# A nanobody against glycosyl-4,4'-diaponeurosporenoate acyltransferase

The target was a bacterial glycosyl-4,4'-diaponeurosporenoate acyltransferase, possibly a single domain of it, and the binder was a nanobody.

Target: MFSPESLVKWYFTPKPFEKDGKVYEQLGIKHLEKLVVMIGTHFNSTHYFLKDFSISSLTHYEMNTRFFESTHLKGFGALVVAAVIVSPLTREGAAIAIAGAGMNLALVALQRYNRSRIYSIYDRKGLDH

Starting nanobody: QVKLQESGGGLVQPGESLTLSCAVSVRIFDLNLLGWYRQAPGKQREMVASISKSDTANYLDSVKGRFTVSRDNTKNTVKLQMNSLKPEDTAIYYCNAFRFEPGDDLDYWGQGTQVTVSS

This is the structural model for those sequences.
Amino acid sequence: MFSPESLVKWYFTPKPFEKDGKVYEQLGIKHLEKLVVMIGTHFNSTHYFLKDFSISSLTHYEMNTRFFESTHLKGFGALVVAAVIVSPLTREGAAIAIAGAGMNLALVALQRYNRSRIYSIYDRKGLDH
Amino acid sequence: QVKLQESGGGLVQPGESLTLSCAVSVRIFDLNLLGWYRQAPGKQREMVASISKSDTANYLDSVKGRFTVSRDNTKNTVKLQMNSLKPEDTAIYYCNAFRFEPGDDLDYWGQGTQVTVSS
Repeated sequence: MFSPESLVKWYFTPKPFEKDGKVYEQLGIKHLEKLVVMIGTHFNSTHYFLKDFSISSLTHYEMNTRFFESTHLKGFGALVVAAVIVSPLTREGAAIAIAGAGMNLALVALQRYNRSRIYSIYDRKGLDH
Repeated sequence: QVKLQESGGGLVQPGESLTLSCAVSVRIFDLNLLGWYRQAPGKQREMVASISKSDTANYLDSVKGRFTVSRDNTKNTVKLQMNSLKPEDTAIYYCNAFRFEPGDDLDYWGQGTQVTVSS
């Protein structure tokens, strides 16, 4: 039986198909990451950068990816609902909502990509995860 | 982007020494981990030695005390000094660079160099 804690761990733990992030690289995720990092650097954001390979830095980075993924999942869900509601009212509004939902989904994938790469570091260093 | 080129492999007798060298195309100061892996026929690739950005070295237990990894930031090279070689050390040895940068690959590998210790 799944507890809430075990379901959260299962959801955020990279799945076998996500190993080393290769599935996302085949979809072009590196280009999105470079763009996102460029934008984030203009706002003095460092959350995509890893300071070192210490346990505290790896854990901090991993937890940030969970937070950002959750945020973009919520944005995706809200924009899907908005697209459904506004589609009979305005074609342009529905299109904007759908584009926003797509961007949020891409950003969910970006966070899962980065977390899969953190797990590759855990594996390389023999760290429990 | 990061290119690695190994040299120094060959055929030796038990108890002899070899020095493997790896030339790296970028400043090794900028890399998080550098190291040596080996793969014997029919076995999985295993880490032999690694050296961190802070010069902390780690070794496979079976080579500890016999092998020494070092790096020369000026020459952009990583070396593996292999002493007291045993037939069990026979393998293809690969140089590895490991770096976490947003949007880049984690691992860079050389083509490998054969080390054979006669039985």

The target's site combined a helical stretch from K30 to V37, a loop from Y48 to S54, helical Y61, and a helix bearing R117, I118 and I121 that led into a loop at R124. Numbering is sequential along each chain, with no antibody scheme applied. All structures were computed, and the binding outcomes are predictions from those models, not measurements.

## CDR3 and its neighbours

The first mutant combined E101R and D107R in CDR3, and interaction with the target was predicted to be disfavoured. Binder E101 had hydrogen-bonded through its backbone to target R117, and binder D107 had formed a salt bridge with target R124. The mutant could not be placed reliably. Arginines facing a basic surface probably met repulsion, though neither mutation was tested alone.

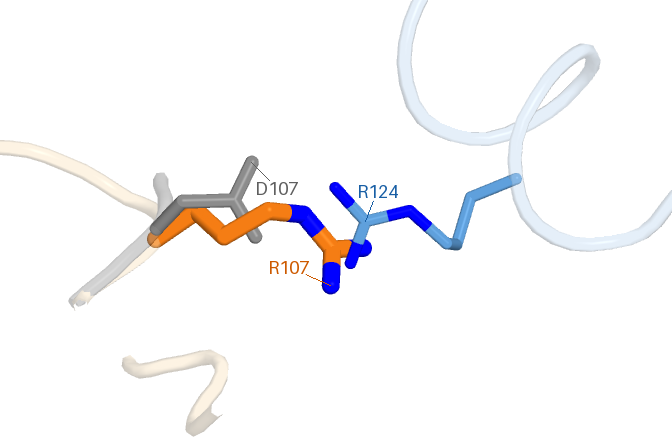
D107R, laid onto the earlier pose, is shown with target R124, with the old side chain gray, the new one orange and the target blue. The close-ups each come from a single predicted structure, whose polar contacts are dashed; only those that persist from model to model count as bonds in the text.

G103A, in the same loop, improved predicted affinity. The alanine kept the glycine's backbone hydrogen bond to target E33 and added packing against target K30, E33 and K34. Its methyl group probably filled a small gap beside their aliphatic portions. This became the running best.

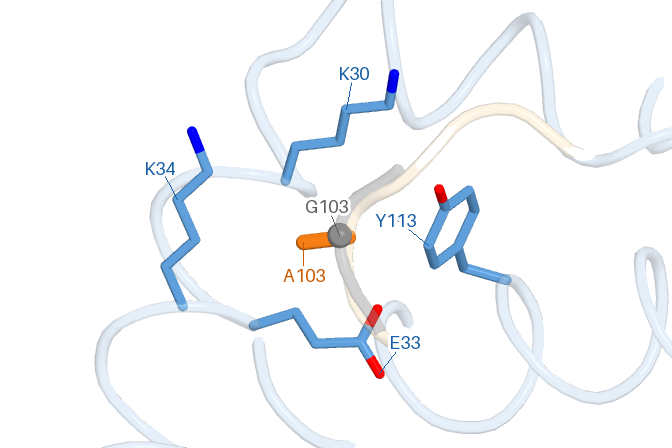
G103A is shown with target K30, E33, K34 and Y113.

With N96H in place, the binder was expected to bind far worse. Its N96, at the base of CDR3, had hydrogen-bonded to target R124, whereas the histidine mutant had no dependable pose. The bulkier ring may have been unable to reproduce the amide's geometry.

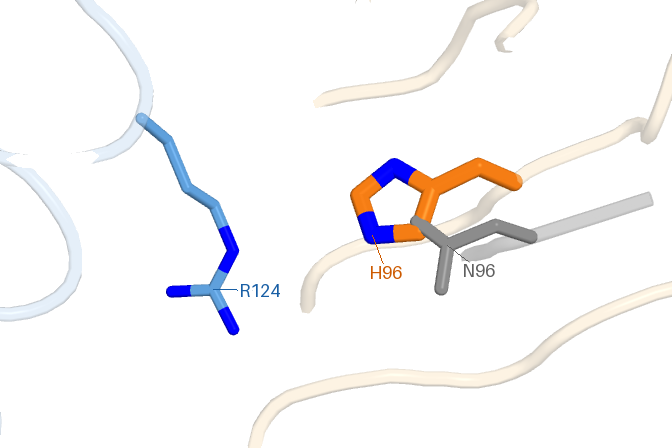
N96H is shown with target R124.

The predicted call for N32F in CDR1 with F100G in CDR3 was a large loss. Binder N32 had rested against target F53, while binder F100 had nestled among target L50, F53, Y61, R117, I118 and I121. No convincing complex emerged. Removing the ring from that largely hydrophobic pocket was the likelier cause, but the two mutations were not separated.

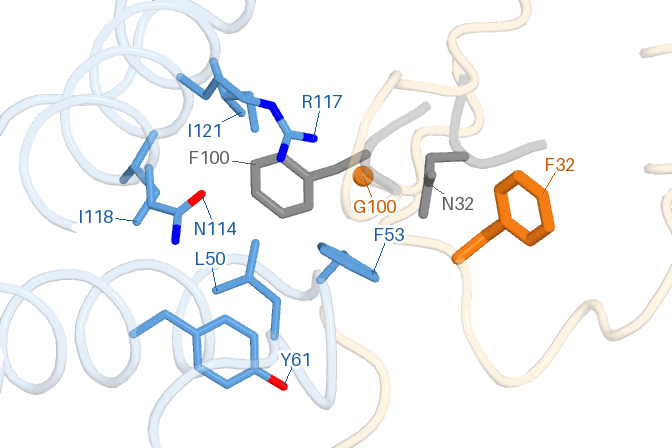
F100G and N32F are shown with target L50, F53, Y61, N114, R117, I118 and I121.

Under F100Y, E101F and D104N, the modelled interaction was strongly disfavoured. These changes added a hydroxyl to the pocket-filling ring and removed the charges from both binder residues whose backbones had bonded to target R117. The pose became uncertain, and any of the three could have been responsible.

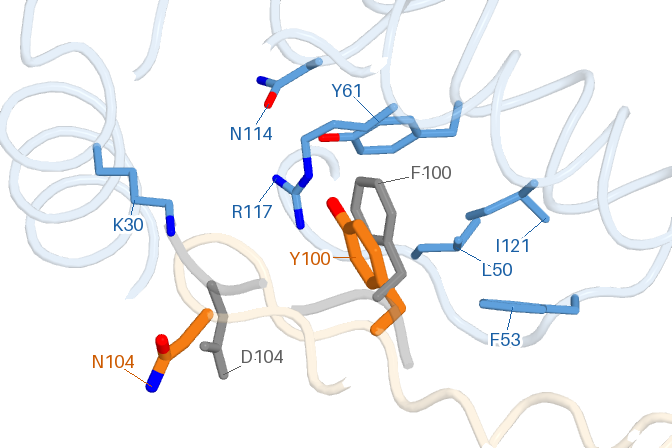
F100Y and D104N are shown with target K30, L50, F53, Y61, N114, R117 and I121.

F98D, A103L and D104Y together greatly weakened predicted affinity. Binder F98 had lain against target F53, I121 and R124, and binder A103 and D104 had contacted the target's K30 helix and R117, respectively. Again there was no reliable placement. A charge on a hydrophobic patch and extra bulk at the loop tip were both plausible causes.

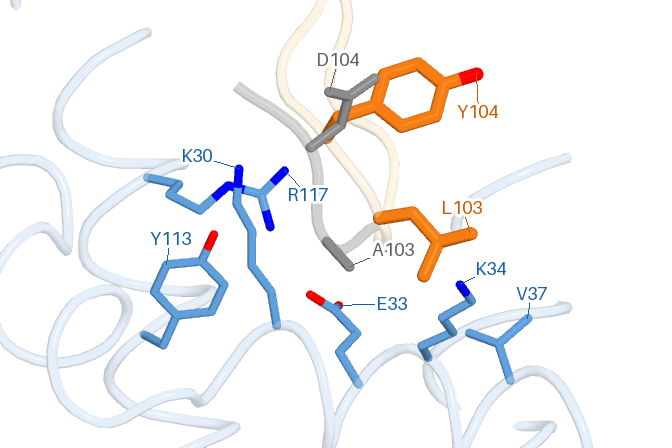
A103L and D104Y are shown with target K30, E33, K34, V37, Y113 and R117.

## CDR2, CDR1 and the rim of the site

With K53R in CDR2 and D105E in CDR3, the binder was expected to bind better. Binder position 53 made no persistent contact as either residue. Binder D105 had paired with target K30 but sat near the like charge of target E25. The longer glutamate instead formed salt bridges with target R117 and R124 and leaned on target I121, although binder F100 lost touch with target F53. The new pairing probably explained the gain, without being isolated. Both mutations entered the running best.

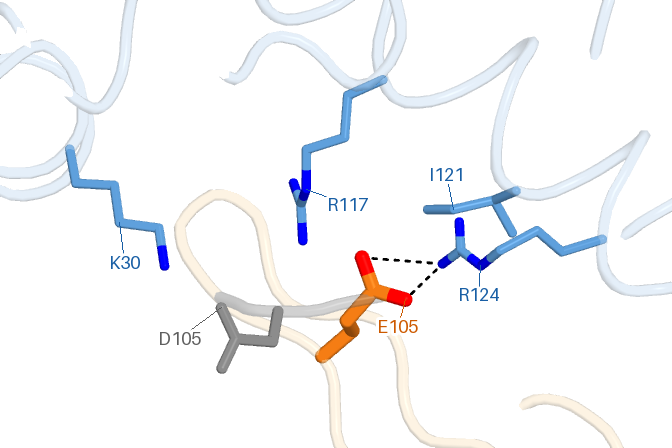
D105E is shown with target K30, R117, I121 and R124.

The computed call for N32Y in CDR1, with D55G and T56S in CDR2, was a gain. Binder Y32 gave up the asparagine's contact with target F53, and binder position 55 stayed uninvolved. Binder S56 settled against target S54, where the threonine had only grazed target D52 and S54. Elsewhere, binder F100 recovered target F53 and binder E105 lost its bridge to target R117. These mixed changes singled out no cause, and all three mutations joined the running best.

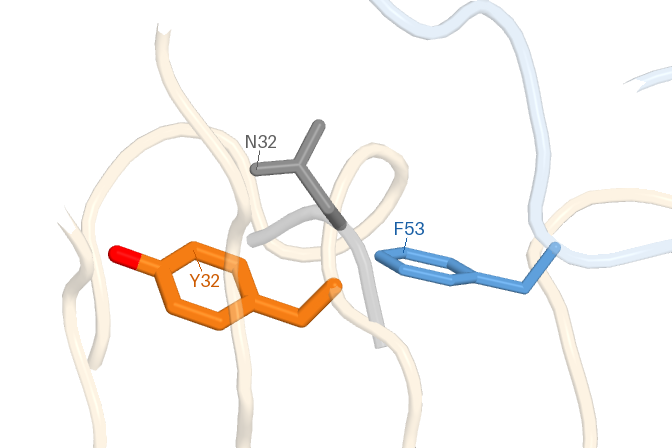
N32Y is shown with target F53.

## The CDR3 core and CDR1

Under D104G alone, interaction was predicted to be strongly disfavoured. Binder D104 had bonded to target R117 through its backbone, which glycine could in principle also do, yet the mutant found no dependable pose. The aspartate may have restrained the loop or complemented the nearby positive charge.

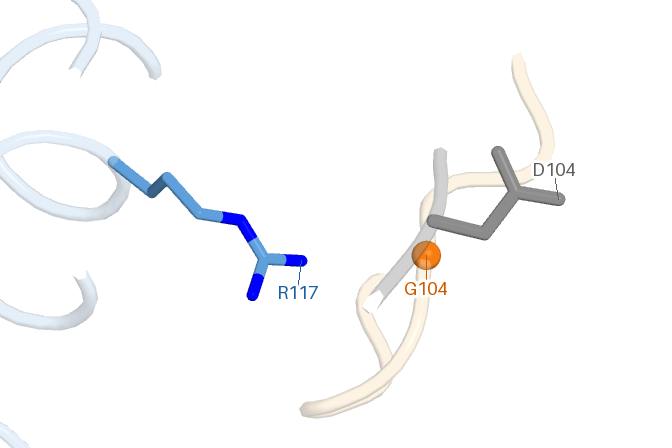
D104G is shown with target R117.

F98I sharply weakened predicted affinity. In the running best, binder F98 lay against target F53, I121 and now K125, and with isoleucine the complex could not be modelled convincingly. Hydrophobicity alone seemed insufficient, perhaps because a branched side chain could not cover the surface as a flat ring did.

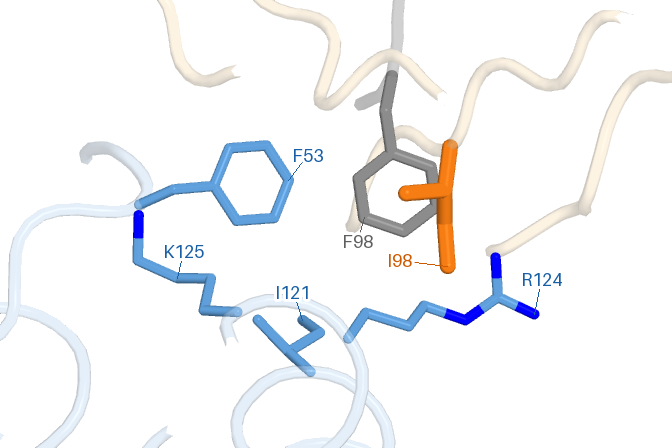
F98I is shown with target F53, I121, R124 and K125.

With L31F in CDR1 and D104G in CDR3, the binder was expected to bind far worse. Binder L31 had only brushed target F53, and the phenylalanine made no lasting contact. Binder G104 kept the backbone bond to target R117, while neighbouring A103 lost its packing on target E33. Keeping that bond was evidently not enough, which suggested a role for the aspartate side chain.

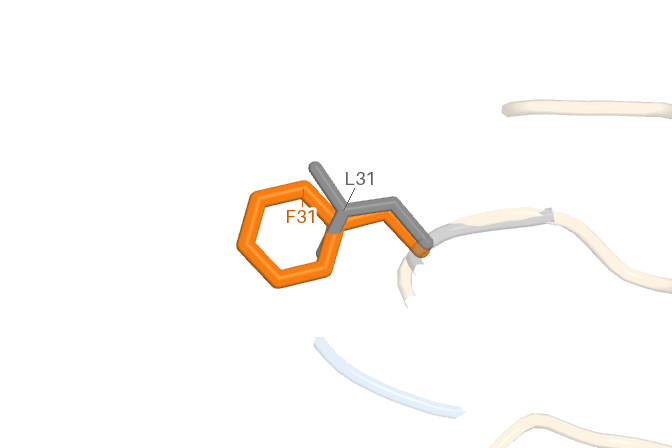
L31F is shown, with no target residue close enough to draw.

The predicted call for I28G in CDR1 with D104G was a large loss. Binder I28 had made no regular contact, whereas binder D104 had bonded to target R117, and the mutant's placement was uncertain. Since D104G alone had done similar damage, this said little about I28G.

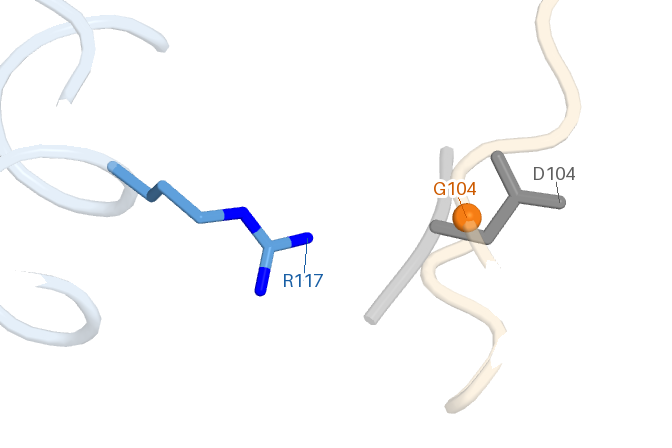
D104G, laid onto the earlier pose, is shown with target R117.

Under F98L and F100W, the modelled interaction was strongly disfavoured. The binder's two phenylalanines had shared target F53 and I121, and no reliable pose survived their replacement. Leucine removed one ring while tryptophan enlarged the other, so poor shape matching at either position could have explained it.

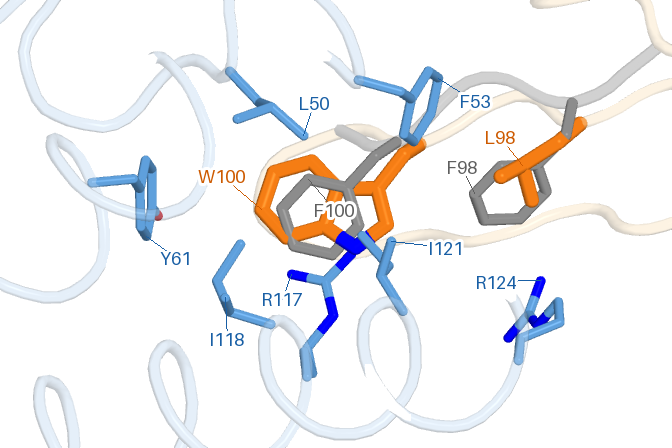
F100W and F98L are shown with target L50, F53, Y61, R117, I118, I121 and R124.

S54G in CDR2 with F100R greatly weakened predicted affinity. Binder S54 had hydrogen-bonded to target D52 through both backbone and side chain. Glycine removed the hydroxyl, while arginine brought positive charge to a greasy pocket bordered by target R117. Either might have accounted for the lack of a credible complex.

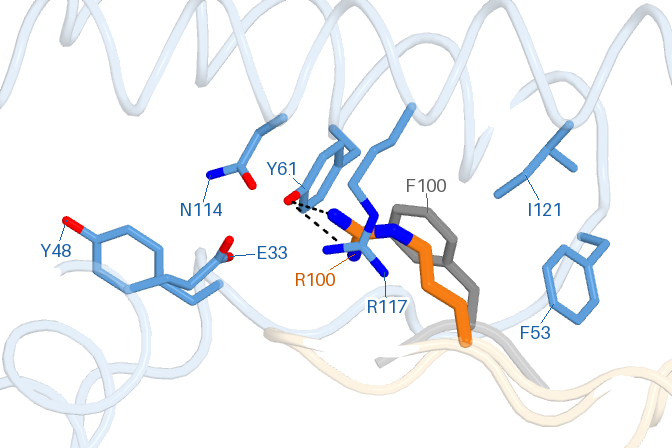
F100R is shown with target E33, Y48, F53, Y61, N114, R117 and I121.

With N96R, F100D and A103W in place, the binder was expected to bind far worse. Its N96 had by now been bonding to target K125, its F100 had filled the pocket, and its A103 had fitted against target E33 and K34. The mutant could not be positioned reliably. Charge repulsion, a buried carboxylate and crowding were all possible reasons.

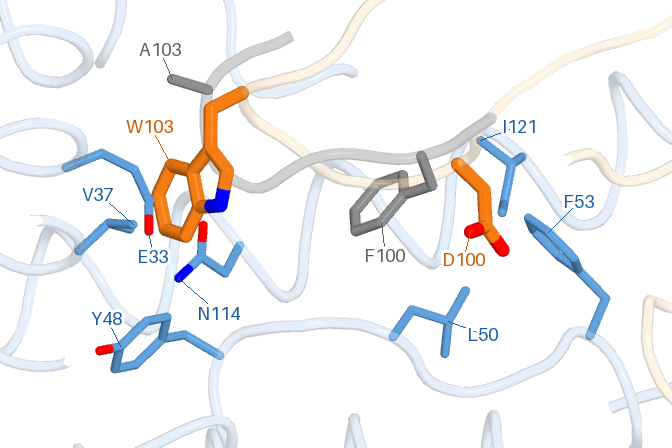
A103W and F100D, laid onto the earlier pose, are shown with target E33, V37, Y48, L50, F53, N114 and I121.

The computed call for I28G with L31F, both in CDR1, was a gain. Binder G28 still made no stable contact, and binder F31 only skimmed target F53, as the leucine had. In CDR3, A103 regained packing on target K30 and P102 lost a backbone bond to target R117. The contacts did not really explain the improvement. It did point to D104G as the liability in the earlier pairings, and both CDR1 mutations were kept.

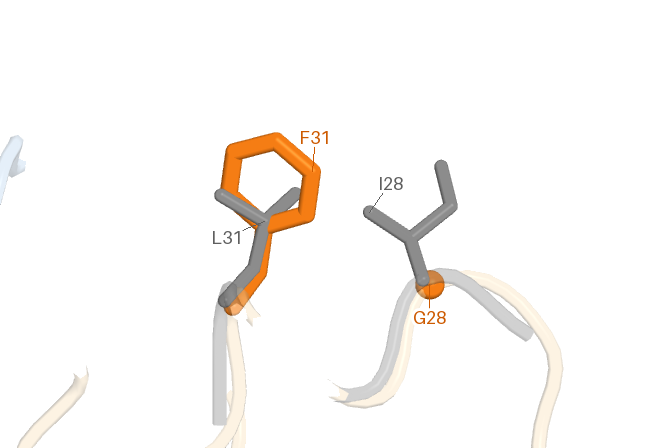
L31F and I28G are shown, with no target residue close enough to draw.

## The complete interface

That last mutant was the best overall, predicted to bind far better than the start and with a confidently modelled interface. It carried I28G, L31F, N32Y, K53R, D55G, T56S, G103A and D105E.

Final nanobody: QVKLQESGGGLVQPGESLTLSCAVSVRGFDFYLLGWYRQAPGKQREMVASISRSGSANYLDSVKGRFTVSRDNTKNTVKLQMNSLKPEDTAIYYCNAFRFEPADELDYWGQGTQVTVSS

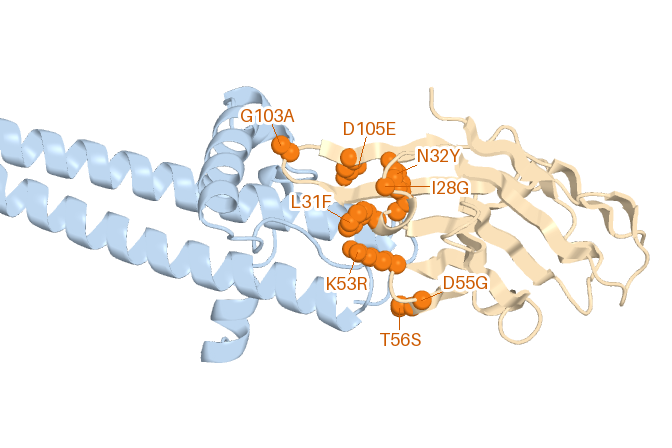
The final complex is shown with the target pale blue, the binder pale orange and the side chains that differ from the start as orange spheres.

The predictions favoured an interface carried by CDR3, with phenylalanine at binder 98 against target F53, I121 and K125, and another at binder 100 in the adjoining pocket. Every mutant replacing F100 fared far worse, although each also carried other changes. Against the target's first helical stretch, the models favoured alanine at binder 103, beside a P102 that also reached target Y48 and F49.

The target's basic side suited a small amide and acidic residues. Binder N96 and D107 engaged target K125, binder E105 paired with target R124, and the backbones of binder E101 and D104 held target R117. In CDR2, the binder's serines at 52, 54 and 56 met the target's D52 to S54 loop, while CDR1 accepted several changes at the periphery.

The clearest things to avoid, each predicted to be very costly alone, were N96H, F98I and D104G. Combined mutants also argued, less directly, against charge or altered size at binder 100, bulk at 103 and added arginines in CDR3.